Nanobody substitutions at a helix and strand of acylphosphatase

A surface that mixes charged side chains, nonpolar patches and exposed backbone poses a difficult chemical problem. A binder has to cover the nonpolar parts while giving a new partner to any polar group that it takes away from water. The site considered here, on acylphosphatase from Chlorobium sp., was such a surface, formed by a helix, a neighboring strand and the loop between them. The binder was a nanobody (VHH) of 123 residues. All structures and effects on binding described here were predicted by computation, and none was measured in a laboratory.

Target sequence: MTKRVRLHVSGLVQGVGFRKLIERVACGHSLDGWVRNQPDGRVEIEAQVPAKDVEELLKKAGCGSSMSQVTEIKITDLLPDEKQKGLTIRF

Starting nanobody sequence: QVQLVESGGGLVQAGGSLRLSCAASGSIFSIIGMGWYRQAPGKERELVAAIYSDGSTDYADSVKGRFTISRDNAKNTVYLQMNSLKPEDTAVYYCNFKQFDRSYGSLRVYNYWGKGTPVTVSS

The predicted pose of the binder on its target:
Amino acid sequence: MTKRVRLHVSGLVQGVGFRKLIERVACGHSLDGWVRNQPDGRVEIEAQVPAKDVEELLKKAGCGSSMSQVTEIKITDLLPDEKQKGLTIRF
Amino acid sequence: QVQLVESGGGLVQAGGSLRLSCAASGSIFSIIGMGWYRQAPGKERELVAAIYSDGSTDYADSVKGRFTISRDNAKNTVYLQMNSLKPEDTAVYYCNFKQFDRSYGSLRVYNYWGKGTPVTVSS
Repeated sequence: MTKRVRLHVSGLVQGVGFRKLIERVACGHSLDGWVRNQPDGRVEIEAQVPAKDVEELLKKAGCGSSMSQVTEIKITDLLPDEKQKGLTIRF
Repeated sequence: QVQLVESGGGLVQAGGSLRLSCAASGSIFSIIGMGWYRQAPGKERELVAAIYSDGSTDYADSVKGRFTISRDNAKNTVYLQMNSLKPEDTAVYYCNFKQFDRSYGSLRVYNYWGKGTPVTVSS
């Protein structure tokens, strides 16, 4: 079963390799979607993954990259999109 | 509150080994990751090794093949076995625990840091 979620990640998360971390996680978990920096300092992620992998995505995002410090992740459930493939960095 | 106690640092000759330990106590409910960072004088803190709740690990390139991270979940303890030590490994080593506190529609991430344990590798 596939889930699609929107995540807003708060903390020290821009300019610290966080989007690259999300790319690595995407390669390991059949994650489709995109990731981008937001003007307010957060990182926005849209992710479509197998439902069994959602918790591991959240845990790895919460741990962050070596230079990041994540403080909060807001989670919004979205309807799955069968046409979404792979993960991209958006600007 | 979570308290972290590091041990196992010290002075060692190049080529030698040390084993660092870090035990967590207090309000522990949902650990998502444990790790070791280091900071040499005048340098930025860097990740050395991390171990995640699914058992996967990450290592800095400079320590791959020489260092091994492991954990004992029953004791809330993370270990770093450091072999084939080099003078460039000289630093203060900090343990780090991360845990979630889930609320409706969001997750709070708590970061805990040890006070650090010095490691000196002499040539």

Residues are numbered sequentially along each chain, without an antibody numbering scheme. In the starting model, the nanobody's CDR3 ran along the target strand from Thr71 to Ile75 and also reached the helix at Glu55, Leu58, Lys59, Gly62 and Cys63. CDR1 and CDR2 met the same helix, and the framework touched the target loop at Ser66. Each design made one substitution in the template, meaning the best design up to that point, and was compared with it.

Design 1. Tyr52Trp, in CDR2, ranked lower than the starting template. Both rings packed against target Cys63, so the larger indole found no new partner. Elsewhere, binder Leu107 gained packing on target Ile73 and binder Arg108 formed a salt bridge with Glu72. Binder Ile32 lost target Gly62, Asp54 lost its salt bridge to Lys60, and Phe100 lost Leu58. The extra bulk may have fitted poorly beside the helix, and tyrosine was kept.

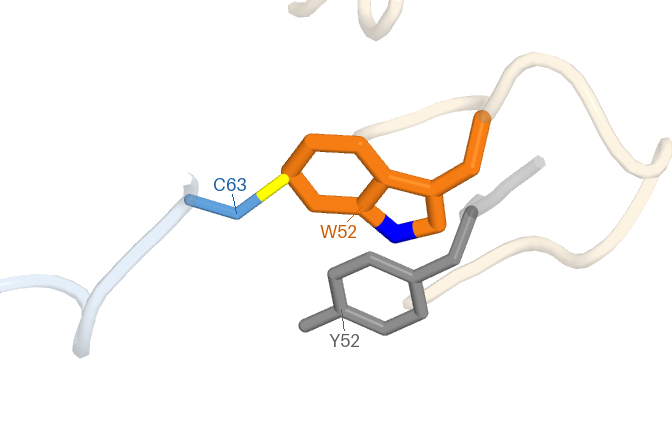
Tyr52Trp beside target Cys63, with the old side chain in gray, the new one in orange and target residues in blue. These views use one predicted model apiece and draw its polar contacts as dashes; the text follows the consensus of the predictions, so the two can differ.

Design 2. With Gly105Asn, in CDR3, predicted affinity rose, and this design became the template. Asparagine kept the backbone hydrogen bond that glycine had made with target Ile75. Binder Leu107 gained packing on Ile73, while the same helix contacts disappeared as in design 1, so the contacts did not explain the gain. Asparagine allows fewer backbone conformations than glycine and may have steadied the loop.

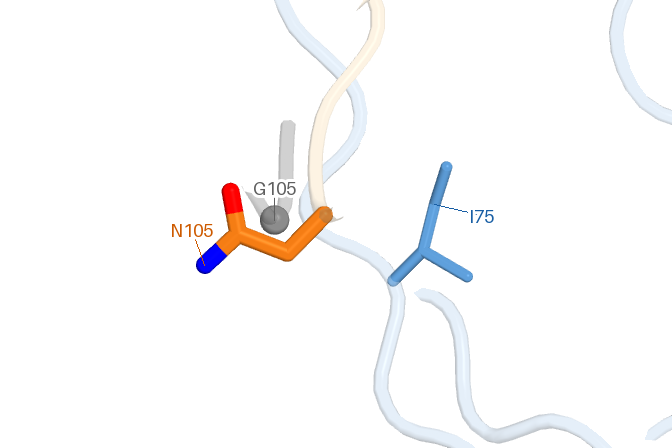
Gly105Asn with target Ile75.

Design 3. The predicted effect of Arg102Lys, in CDR3, was negative. Arginine had formed a salt bridge with Glu55 on the target helix, whereas lysine only grazed Glu55, Leu58 and Ile75. Binder Leu107 also lost its packing on target Leu58. Lysine carries the same charge but is shorter and lacks the broad guanidinium group, so it need not reach the same partner. Either lost contact could have mattered in this template, which was retained.

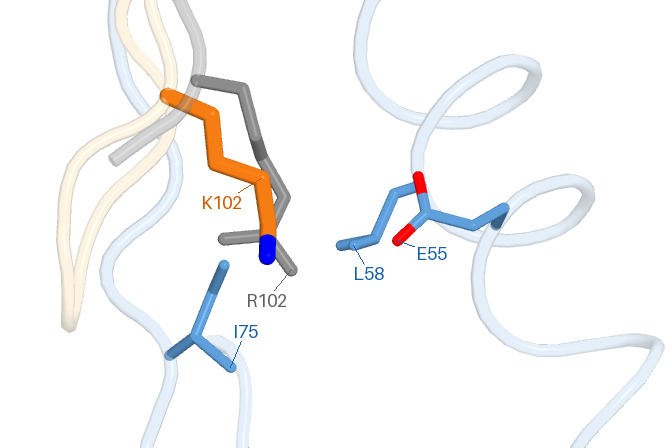
Arg102Lys near target Glu55, Leu58 and Ile75.

Design 4. Computed binding went down sharply with Leu107Asp, in CDR3. Leucine had packed on target Leu58 and Ile73, bridging helix and strand, while its backbone hydrogen-bonded to Ile73. The variant could not be placed on the target with confidence, so its contacts were unknown. A carboxylate among these hydrocarbon side chains would probably give up water without finding a partner, and leucine stayed.

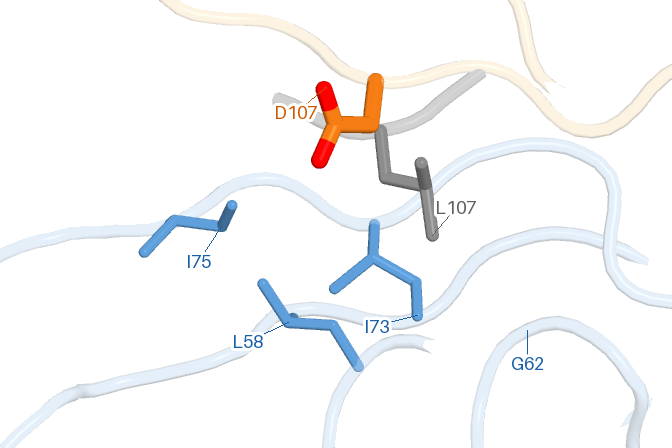
Leu107Asp laid onto the earlier design's pose, with target Leu58, Gly62, Ile73 and Ile75.

Design 5. Val109Leu, also in CDR3, ranked far lower and was discarded. Valine had packed on target Gly62, Val70 and Thr71 and made a backbone hydrogen bond with Thr71. No reliable arrangement of the complex emerged with leucine. Since both residues are hydrophobic, shape was the likelier cause. Valine is compact and branches at its beta carbon, which suits an extended backbone, while leucine projects farther.

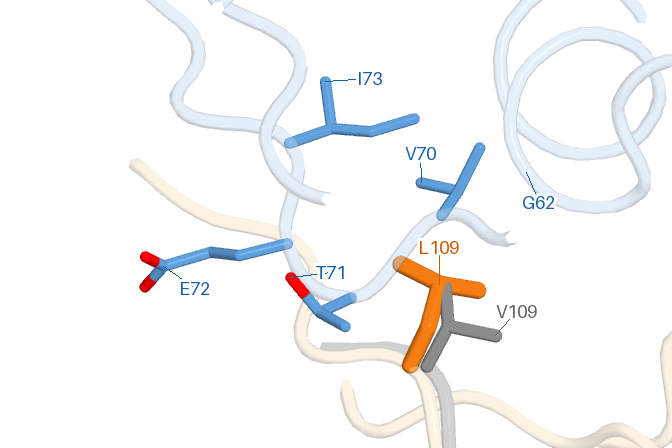
Val109Leu with target Gly62, Val70, Thr71, Glu72 and Ile73.

Design 6. Predicted affinity fell with Phe100Gln, in CDR3. The phenyl ring had rested on Lys59 and Gly62 of the target helix, but glutamine made only glancing contact with Lys59. Binder Ile32 gained packing on target Gly62, Asp54 on Glu56, and Arg108 on Glu72. These additions apparently did not compensate for exchanging the ring for a flexible amide, and the template was unchanged.

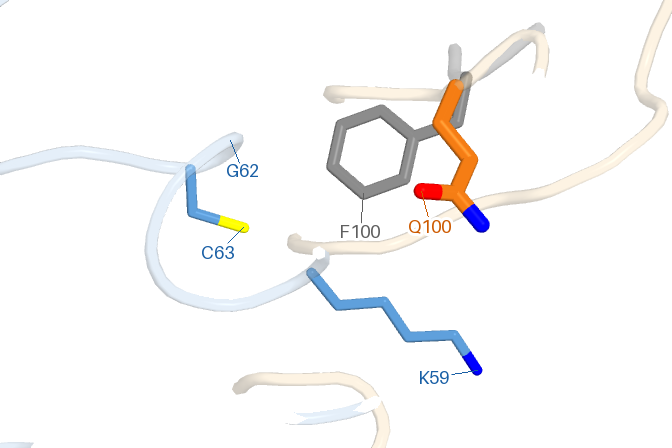
Phe100Gln beside target Lys59, Gly62 and Cys63.

Design 7. Ser106Tyr, in CDR3, ranked about level with the template and was not adopted. Serine and tyrosine alike only brushed the target strand from Glu72 to Ile75. Binder Arg108 gained packing on target Glu72, and binder Lys98 lost its packing on Cys63. Side chains alternate in direction along an extended chain, so this one probably pointed away from the surface that its neighbor Leu107 covered, leaving room for a ring.

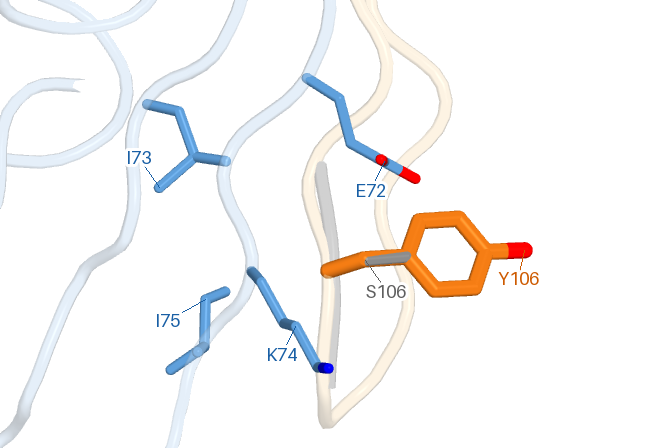
Ser106Tyr along target Glu72, Ile73, Lys74 and Ile75.

Design 8. Lys98Met, near the base of CDR3, had a strongly negative predicted effect, and lysine was retained. Lysine had packed on target Cys63, and the methionine variant yielded no dependable model of the complex. That contact alone did not explain the result, because design 7 had lost it without penalty. Methionine resembles the hydrocarbon part of lysine but lacks its charged amino group, which may have had a role not evident from the contacts.

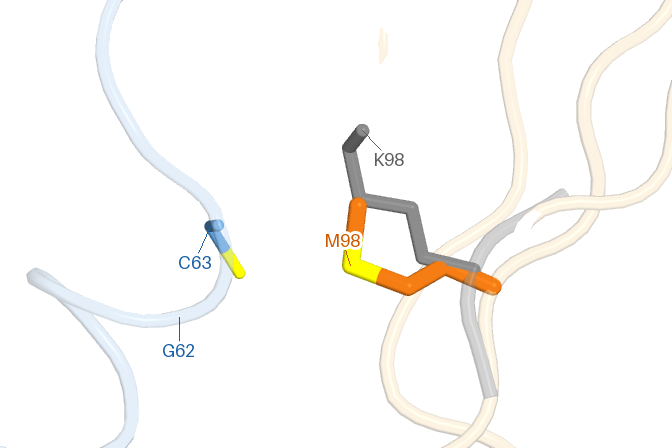
Lys98Met near target Gly62 and Cys63.

Design 9. Computed binding went up with Gly33Met, in CDR1, which was carried into the template alongside Asn105. Glycine had made no consistent contact with the target. Methionine packed on target Cys63, while the adjacent binder residue Ile32 lost its contact there. A flexible, nonpolar thioether is a reasonable partner for cysteine, and it probably filled space that glycine had left empty.

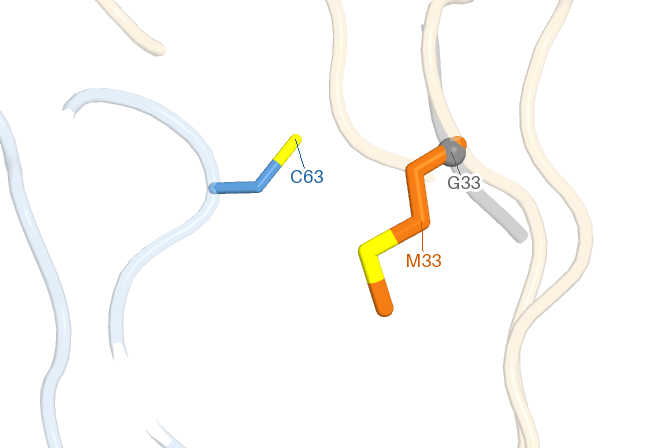
Gly33Met beside target Cys63.

Design 10. Phe100Leu ranked lower than the new template and was set aside. Phenylalanine now packed on target Lys59, Gly62 and Cys63, of which leucine kept only Lys59. A salt bridge between binder Asp54 and target Lys59 also disappeared. Hydrophobic character alone was evidently not enough for leucine to stand in for the flat ring.

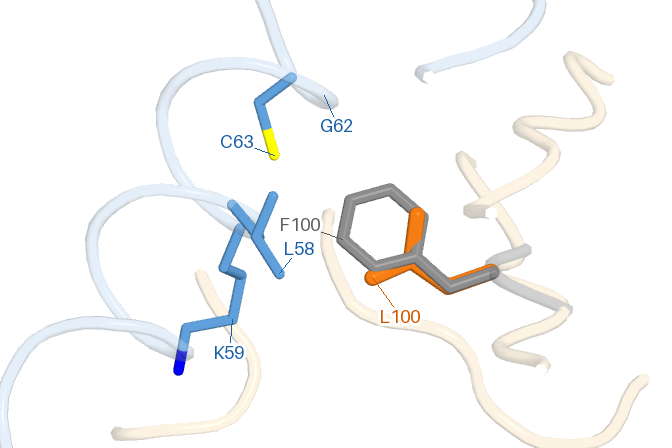
Phe100Leu with target Leu58, Lys59, Gly62 and Cys63.

Design 11. Predicted affinity was essentially unchanged by Ser106Thr, so serine remained. Where serine had only skimmed the strand, threonine packed on target Glu72 and Lys74 and hydrogen-bonded to Lys74. However, binder Arg108 came close to the like charge of Lys74. That repulsion may have offset the new contacts, or they may have been worth little at an exposed position, as the neutral result with tyrosine also suggested.

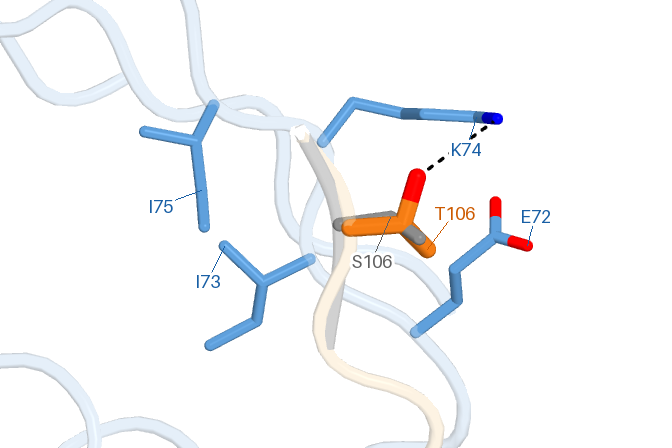
Ser106Thr along target Glu72, Ile73, Lys74 and Ile75.

Design 12. The predicted effect of Tyr52Phe was neutral, and the template kept tyrosine. Phenylalanine packed on target Cys63 just as tyrosine had, with no contact changes elsewhere. Taken with design 1, this suggested that the hydroxyl was dispensable and that a six-membered ring suited the space better than an indole.

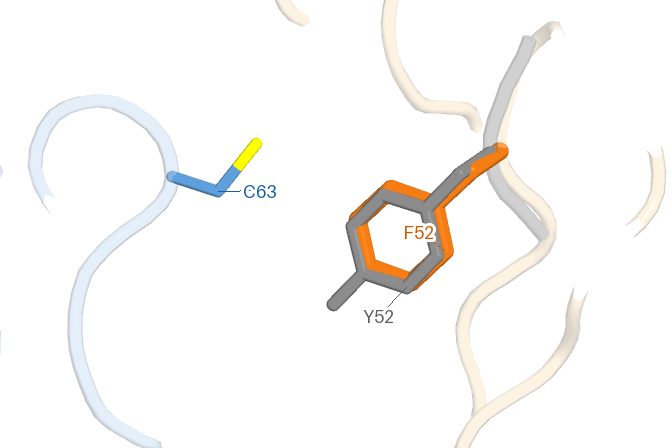
Tyr52Phe beside target Cys63.

Design 13. Arg102Lys, now made in the template containing Met33, left computed binding about where it was and was not carried forward. The salt bridge to target Glu55 was lost again, and lysine lay only loosely against Leu58. Unlike in design 3, binder Leu107 kept its packing on target Leu58. The earlier penalty may therefore have owed more to that packing than to the salt bridge, whose value was uncertain.

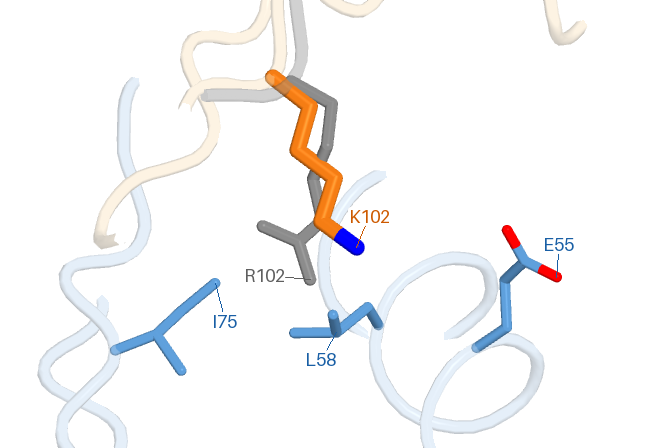
Arg102Lys near target Glu55, Leu58 and Ile75.

Design 14. Phe100Thr ranked higher and joined Met33 and Asn105 in the template. Threonine made no persistent target contact, giving up the ring's packing on Lys59, Gly62 and Cys63. Binder Ile32 shifted from target Lys59 to Cys63, and binder Asp54 lost its salt bridge to Lys59. Framework Tyr37 gained a hydrogen bond to the backbone of target Ser66. Since glutamine and leucine had both ranked lower, removing the ring could not by itself explain the gain. The short, beta-branched threonine may have favored a loop shape that let the nanobody settle differently.

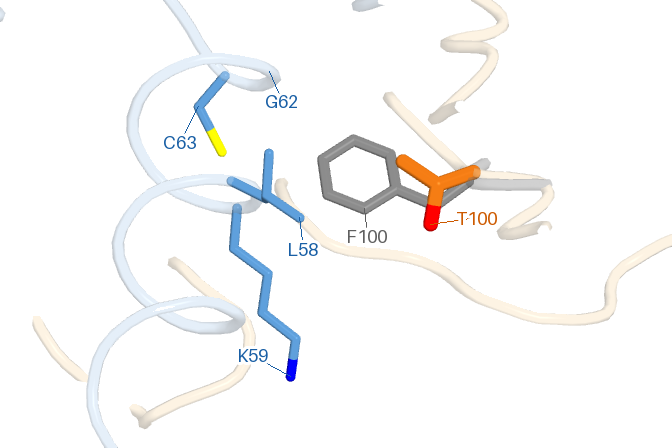
Phe100Thr with target Leu58, Lys59, Gly62 and Cys63.

Design 15. Predicted affinity fell steeply with Val109Trp, which was dropped. Valine had still packed on target Gly62, Val70 and Thr71, with its backbone bonded to Thr71, but the position of the tryptophan variant on the target was too uncertain to interpret. If leucine was already too large for the space between helix and strand, an indole would be harder still to accommodate.

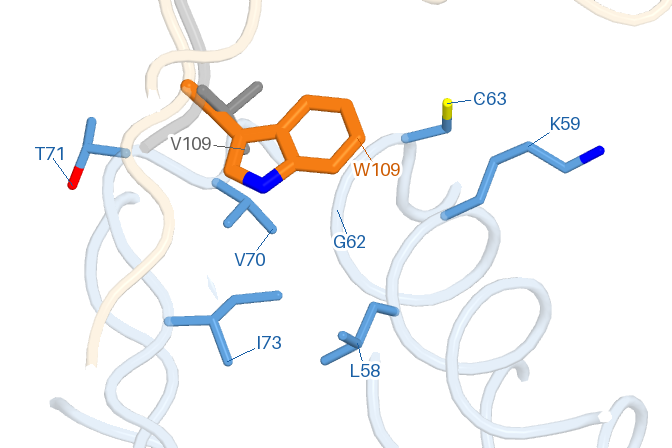
Val109Trp with target Leu58, Lys59, Gly62, Cys63, Val70, Thr71 and Ile73.

Design 16. Val109Tyr also ranked far lower, leaving valine in place. Tyrosine kept valine's contacts, added packing on target Ile73 and hydrogen-bonded to the backbone of Leu58. Binder Ser53 gained a hydrogen bond to target Lys59, Ser106 packed on Glu72, and Leu107 shifted its packing from Ile73 to Ile75. Framework Tyr37 and Leu47 both lost contact with target Ser66. The ring seemed to fit only by displacing other parts of the interface, so its extra contacts were a poor guide to the outcome.

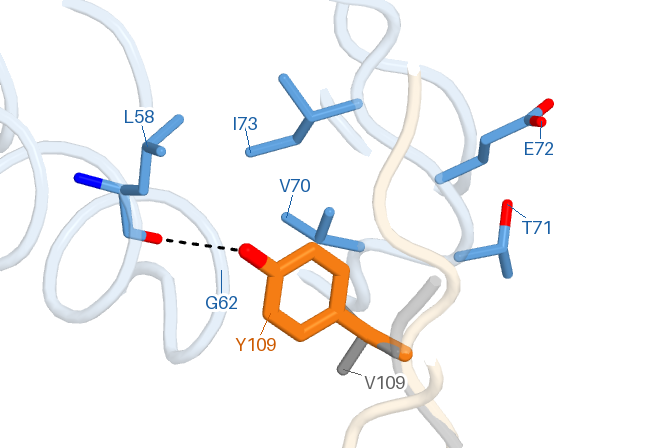
Val109Tyr with target Leu58, Gly62, Val70, Thr71, Glu72 and Ile73.

Design 17. Computed binding went down markedly with Leu107Ser, and leucine was kept. Serine preserved the backbone hydrogen bond to target Ile73 but lost the packing on Leu58 and Ile73. New packing of binder Ile32 on target Lys59 and of Arg108 on Glu72 did not make up the difference. Because neutral serine fared badly as well as charged aspartate, the common cause was probably the loss of nonpolar bulk.

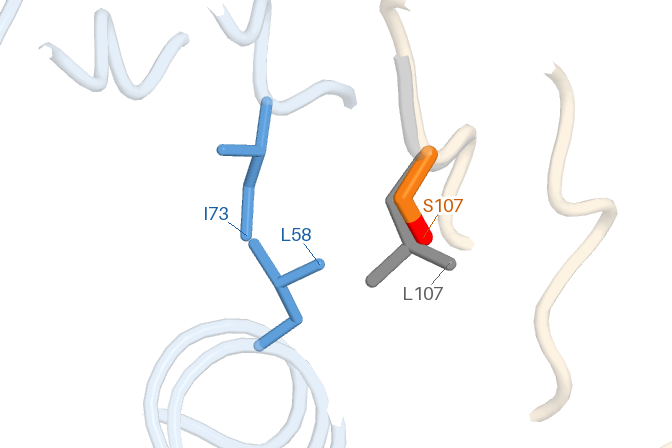
Leu107Ser with target Leu58 and Ile73.

The best design overall was design 14, which carried Gly33Met, Phe100Thr and Gly105Asn. It ranked far higher than the starting nanobody, and its interface was predicted with confidence.

Final nanobody sequence: QVQLVESGGGLVQAGGSLRLSCAASGSIFSIIMMGWYRQAPGKERELVAAIYSDGSTDYADSVKGRFTISRDNAKNTVYLQMNSLKPEDTAVYYCNFKQTDRSYNSLRVYNYWGKGTPVTVSS

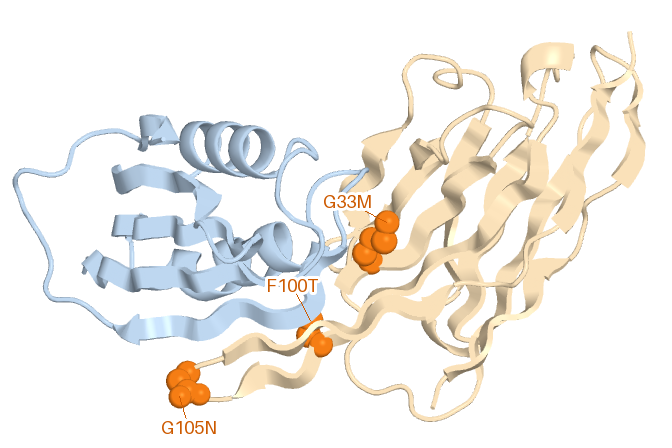
The whole final complex, with the target in pale blue, the binder in pale orange and the side chains that differ from the start as orange spheres.

For this target, the predictions favored a CDR3 that paired with the strand, with backbone hydrogen bonds from binder Asn105, Leu107 and Val109 to target Ile75, Ile73 and Thr71. Position 107 called for a hydrophobic side chain such as leucine against target Leu58 and Ile73, and position 109 for a compact valine against Gly62, Val70 and Thr71. Around target Cys63, the predictions favored methionine at binder position 33, tyrosine or phenylalanine at 52, and lysine at 98. They also preferred asparagine to glycine at 105 and threonine at 100, although neither side chain had a direct contact to explain it.

At the margins of the final model, binder Tyr37 and Leu47 met target Ser66, Asn111 met Gln69 and Val70, and Arg108 paired with Glu72, but none of these binder positions was varied. Arginine at 102, opposite target Glu55, was the safer choice, while position 106 tolerated both small and large side chains. The predictions argued most strongly against small polar or charged residues at 107, anything larger than valine at 109, and methionine at 98. They also disfavored tryptophan at 52 and glutamine or leucine at 100.